# A nanobody against a HicB family antitoxin

A histidine, lying on a strand just after a pair of cysteines, marks this site on a type II toxin-antitoxin system HicB family antitoxin from Gammaproteobacteria. Around it are acidic and nonpolar side chains from loops, strands and a helix.

Target sequence: MKGSAKYLKIVEWSDEDQCFIGECPGVIGPCCHGENEREVYSELCEIVDEWLDLWKKEGKPLPPSTYGRGIAQKLAEMA

Starting nanobody: QVQLQESGGGLVQPGGSLRLSCAASGTPLISFLLGWYRQAPGKERELVASINFLGGTKYAESVEGRFTISRDNVKNTLYLQMNSLKPEDTAMYYCRDFLTESWGQGTQVTVSS

This is the structural model for those sequences.
Amino acid sequence: MKGSAKYLKIVEWSDEDQCFIGECPGVIGPCCHGENEREVYSELCEIVDEWLDLWKKEGKPLPPSTYGRGIAQKLAEMA
Amino acid sequence: QVQLQESGGGLVQPGGSLRLSCAASGTPLISFLLGWYRQAPGKERELVASINFLGGTKYAESVEGRFTISRDNVKNTLYLQMNSLKPEDTAMYYCRDFLTESWGQGTQVTVSS
């Protein structure tokens, strides 16, 4: 399993930027964009994998995991 | 508060070149994704180019092969090298920091004979 799988990733449309923007809260902020939502998500996965690999090489502790339905439930309750 | 400052615009003849620069006042640019947009009168702003922290770049089709986005990690400055300029490149050019959602005030590029 790639390290990025344990982290919630967000891809959203931005009217101001006229594109989809990808970020991984708690790990890396906005880091990719594009006109195709699925391609942006794929790019985001790759970027988070590379970022986490850099953290590991530098001996940094990885950020807390954000995956799981517990996070999804909290987001749904905020809506 | 972060304010972005573009510079390097001006009046040039078709076929000419300009290099735009963008810096943040008070703090270095720290975003993982930076870009250049442009807006001509009566048109919506459009993405011209973007660069991520890994050096990955994207360009609008209308400028590919003529424009080059780059980032100086030491100076924390964003650049747009514009070559083979055409009248349709005339616009106000803005830099964009996707993390802080900041826009600059813009720098005018005018391409006319």

Every structure and effect described here comes from a structural model and remains an unverified prediction. Numbering is sequential along each chain and follows no antibody scheme. Each step is compared with the template, the best design up to that point.

## The helix and the acidic loop

The first step is L54F in the binder's CDR2, where leucine rests against E50 of the target helix. It is predicted to be tolerated, with little change, and the template stays. The ring reaches target I47 and W51 as well as E50, but binder F53 loses target I28 and I47, so gains and losses may cancel.

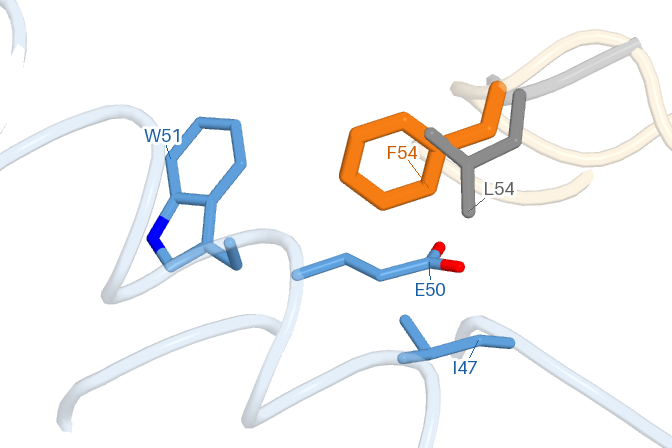
L54F beside target I47, E50 and W51, with the old side chain gray, the new one orange and target residues blue. The close-ups each come from a single predicted structure, whose polar contacts are dashed; the text follows the consensus of the predictions, so the two can differ.

F98N, in CDR3, replaces a ring that lies against target D17 and I21. Predicted affinity is far lower, and the model finds no reliable binding arrangement. A small amide probably cannot cover I21 as the ring does.

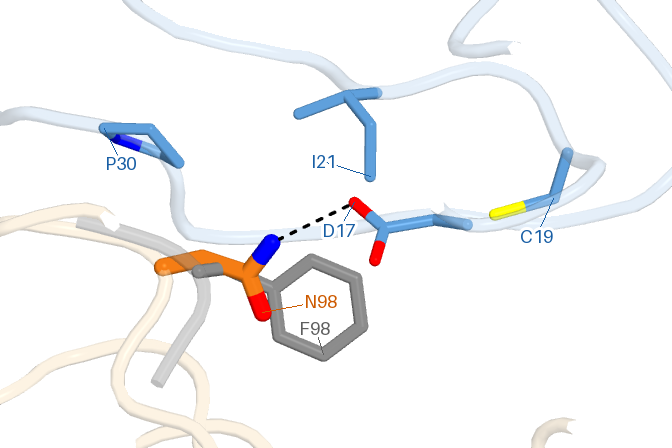
F98N with target D17, C19, I21 and P30.

## The central strand and its surroundings

L33G removes the CDR1 side chain that sits along target C31, C32 and H33. The substitution is expected to reduce affinity sharply, and no convincing complex forms. Glycine likely leaves a gap over the strand and loosens the loop.

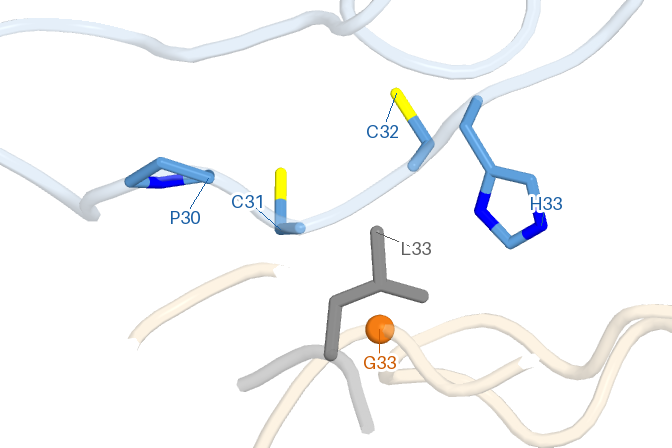
L33G with target P30, C31, C32 and H33.

Binder R96, in CDR3, forms salt bridges with target E16 and D17. Its replacement in R96S is predicted to be very damaging, leaving the binder's placement uncertain. Serine has neither the charge nor the reach to pair with these carboxylates, a plausible cause.

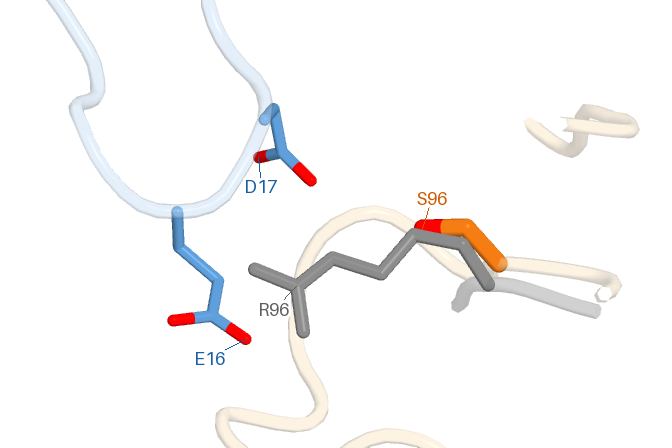
R96S with target E16 and D17.

L54N/R96Y/L99P alters the binder's contact with target E50, its salt bridges to E16 and D17, and a CDR3 leucine that grazes P30. The variant comes out far behind in the prediction, without a dependable complex. Losing the arginine could be enough, though the substitutions cannot be separated.

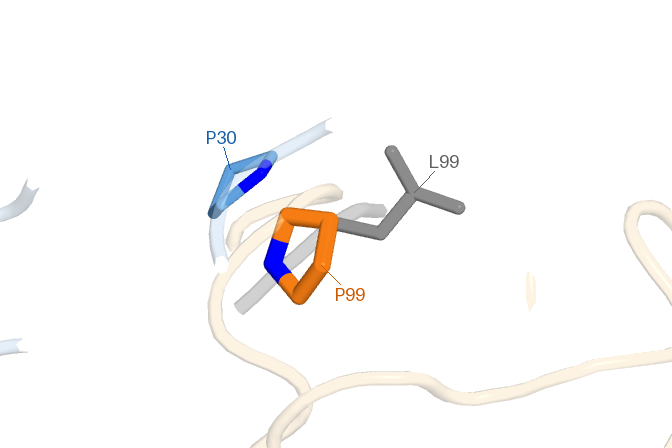
L99P near target P30, with the variant laid onto the template's pose.

S50G/K58R/L99K changes that same leucine and two CDR2 residues. Binder S50 touches and hydrogen-bonds to target H33, while K58 bonds to the H33 backbone and forms a salt bridge with E43. Predicted affinity is much lower, and the model cannot place the binder with confidence. Glycine has no hydroxyl and arginine has a different geometry from lysine, so the bonding around H33 may suffer, but no single cause is established.

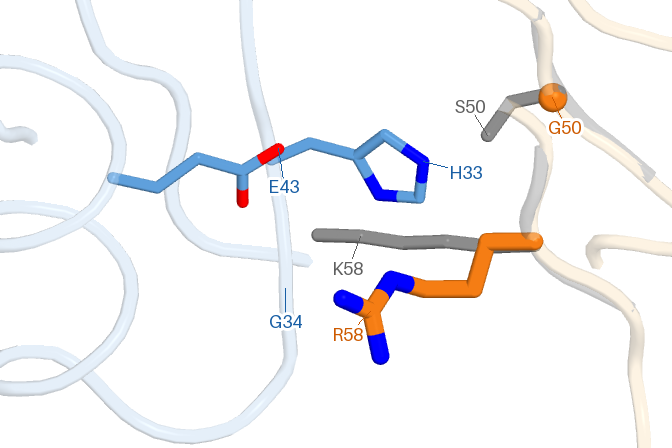
K58R and S50G near target H33, G34 and E43, with the variant laid onto the template's pose.

## CDR1 and the target's nonpolar surface

F32P replaces a CDR1 ring that touches target I28, C31 and W51. It is expected to enhance affinity, and the variant becomes the template. Proline keeps I28 and C31 and gives up W51, while binder L33 gains contact with target P30. A compact residue that restrains the backbone may seat the loop better.

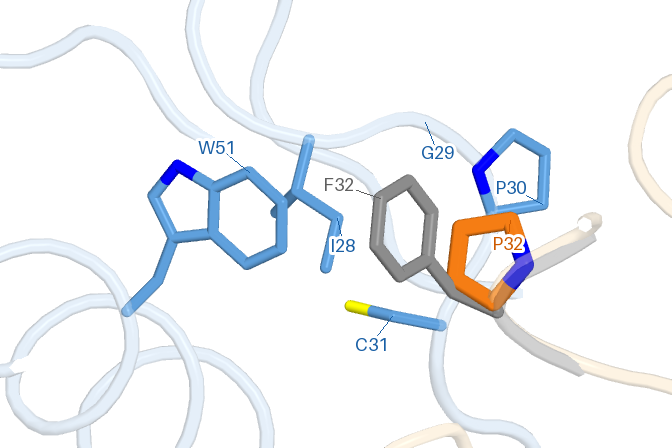
F32P with target I28, G29, P30, C31 and W51.

L33N puts an amide in place of the leucine that now spans target P30 through H33. This is predicted to be severely damaging, with no well-defined complex. Asparagine is close to leucine in size, so together with L33G the result suggests a need for nonpolar bulk.

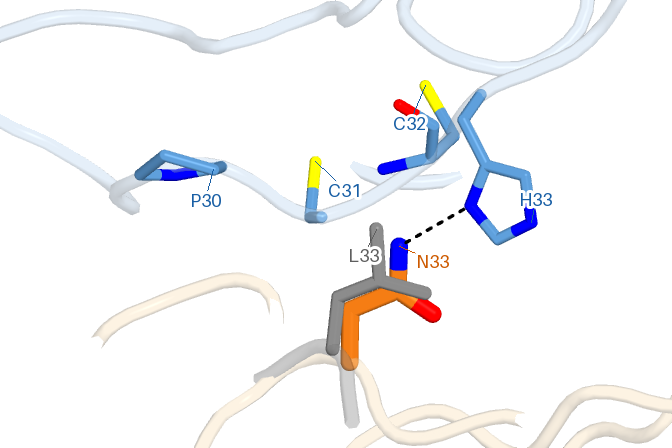
L33N with target P30, C31, C32 and H33.

## CDR2 and CDR3 across the site

S50K/L54F/R96K changes the binder residues facing target H33, E50 and the E16–D17 pair, respectively. Predicted affinity falls steeply, and no credible arrangement emerges. Since L54F was tolerated earlier, suspicion rests on the lysines: one may crowd H33, and the other may not reproduce arginine's forked bonding.

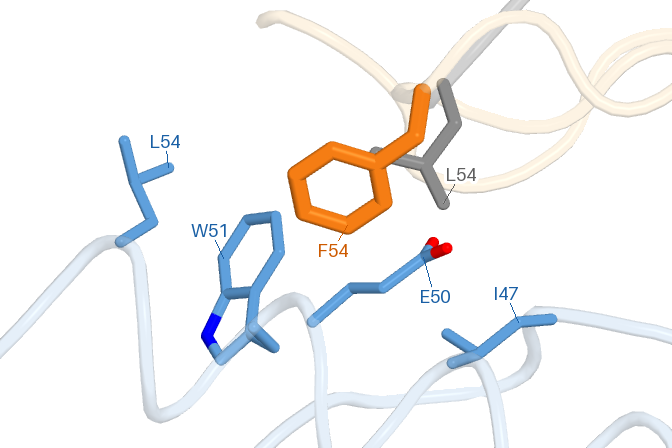
L54F, from S50K/L54F/R96K, with target I47, E50, W51 and L54.

In I30N/L54F/L99E, the outgoing CDR1 isoleucine has no lasting target contact, binder L54 touches E50, and L99 brushes target G29 and P30. The combination comes out ahead in the prediction and is carried forward as the template. Binder N30 also makes no lasting contact, F54 covers target I47, E50 and W51, and E99 settles against P30. Meanwhile, binder L33 loses P30 and F53 loses I47. L54F alone made little difference on the starting design, so the other substitutions may contribute, but none can be credited individually.

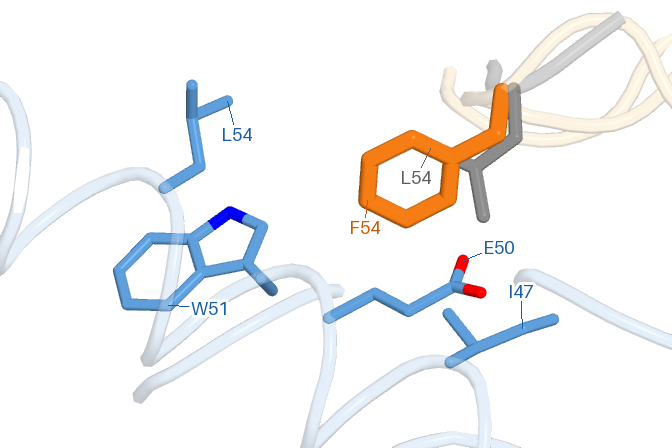
L54F, from I30N/L54F/L99E, with target I47, E50, W51 and L54.

## Around target C31 and H33

P32E introduces a charge where the binder's proline meets target I28 and C31. It is expected to reduce affinity greatly. Glutamate touches the same residues, so the contacts alone do not explain the loss. A carboxylate against nonpolar surface and a less rigid loop are possible costs.

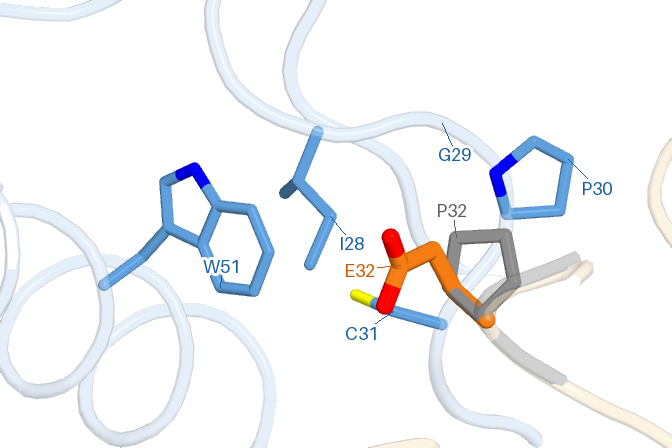
P32E with target I28, G29, P30, C31 and W51.

P32L/S50D/R96Y replaces that proline, the serine bonded to target H33 and the arginine paired with E16 and D17. The variant falls far behind in the prediction, and its docking is unresolved. The missing positive charge is again a candidate, although the other substitutions could add to the loss.

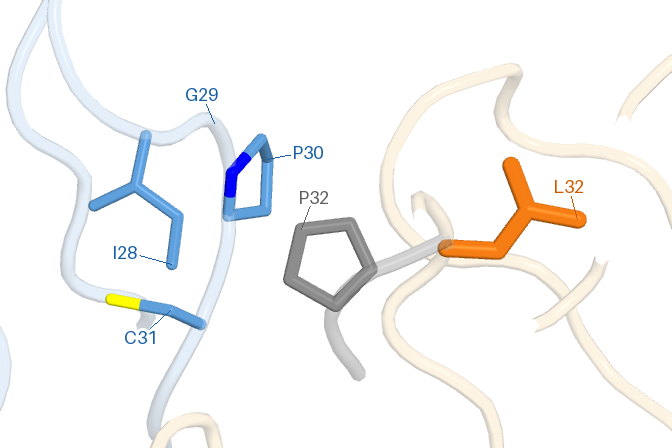
P32L near target I28, G29, P30 and C31, with the variant laid onto the template's pose.

S50T adds a methyl group to the binder residue that touches and hydrogen-bonds to target H33. Predicted affinity is essentially unchanged, and the template keeps serine. Threonine preserves both interactions, presumably because it is still small and has a hydroxyl. Binder K58 now rests against H33, while L47 loses touch with it.

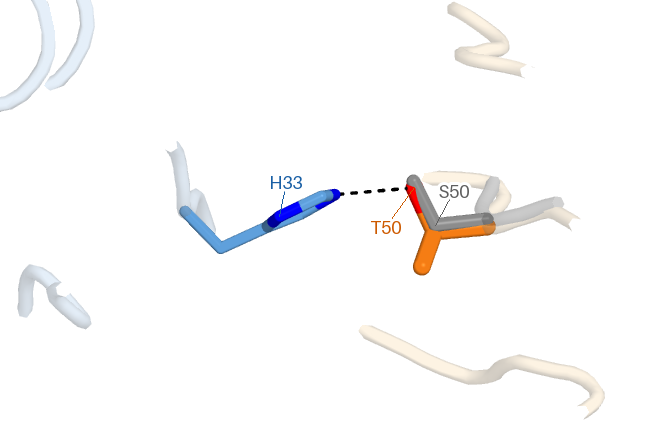
S50T with target H33.

## The nonpolar patches and the helix face

P32Y puts an aromatic ring in place of the proline against target I28 and C31. Predicted affinity is lower. Tyrosine keeps these contacts and adds G29, but binder F53 loses I28 and R96 loses its salt bridge to E16. The bulky ring may shift the binder, consistent with proline's advantage over phenylalanine.

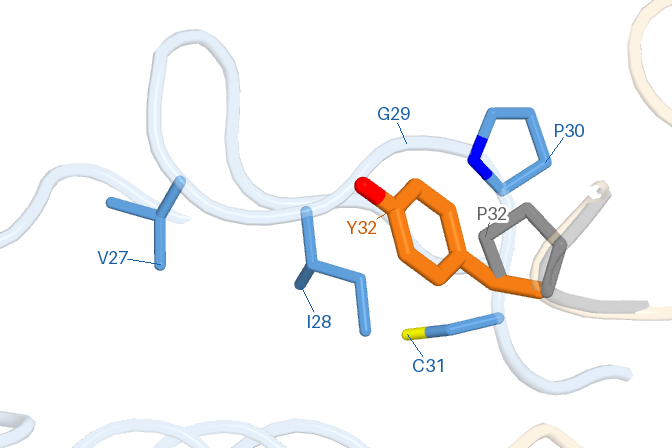
P32Y with target V27, I28, G29, P30 and C31.

F54R exchanges the binder ring lying on target I47, E50 and W51 for a positive side chain. The substitution is predicted to be damaging. Arginine only skims E50 and forms no salt bridge, although binder F53 regains I47. With leucine and phenylalanine about equal, this position appears to prefer nonpolar packing to charge.

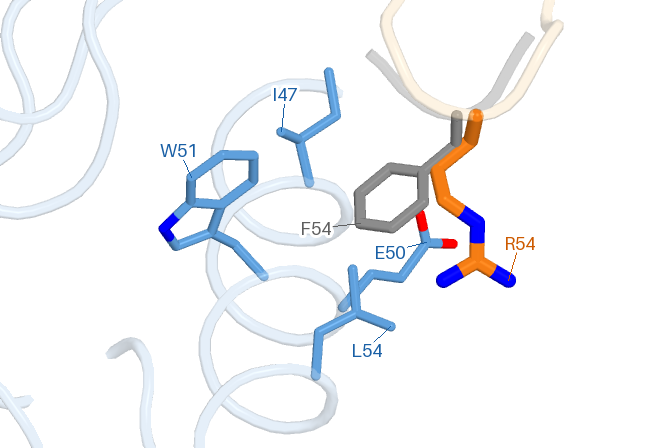
F54R with target I47, E50, W51 and L54.

P32T/L33V/F98T places β-branched residues at the binder positions touching target I28 and C31, the C31–H33 strand, and D17 and I21, respectively. It is expected to reduce affinity substantially, and the model settles on no trustworthy complex. Each position has been sensitive on its own, so the loss may be shared.

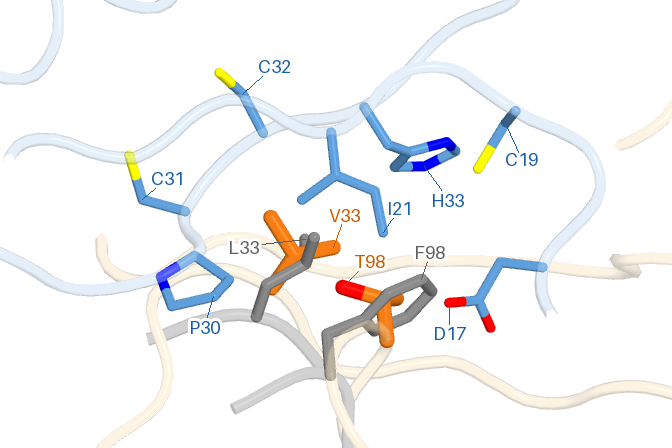
L33V and F98T near target D17, C19, I21, P30, C31, C32 and H33, with the variant laid onto the template's pose.

## What the target wants from a binder

The best design carries I30N/F32P/L54F/L99E. Its predicted affinity is much higher than that of the start, though the modelled interface is only moderately certain.

Final nanobody: QVQLQESGGGLVQPGGSLRLSCAASGTPLNSPLLGWYRQAPGKERELVASINFFGGTKYAESVEGRFTISRDNVKNTLYLQMNSLKPEDTAMYYCRDFETESWGQGTQVTVSS

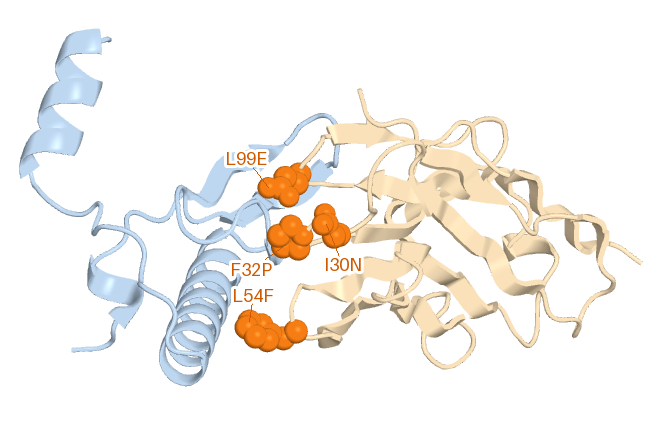
The whole final complex, with the target pale blue, the binder pale orange and side chains that differ from the start as orange spheres.

The predictions favor nonpolar cover from binder L33 over the target's C31–H33 strand and from F98 over I21, with R96 supplying positive charge to E16 and D17. Framework residues Y37 and W103 also hydrogen-bond to that acidic loop, though neither is varied. At target H33, a small hydroxyl residue, serine or threonine, suits binder position 50. K58 links the H33 backbone and E43, but its contribution is never isolated.

Against target I28 and C31, the model prefers proline at binder position 32. The helix accepts leucine or phenylalanine at binder position 54, beside F53, while N30 and E99 are supported only in combination with F54. The predictions argue against glutamate or an aromatic ring at binder position 32, glycine or a polar residue at 33, a small polar residue at 98, arginine at 54 and loss of the arginine at 96.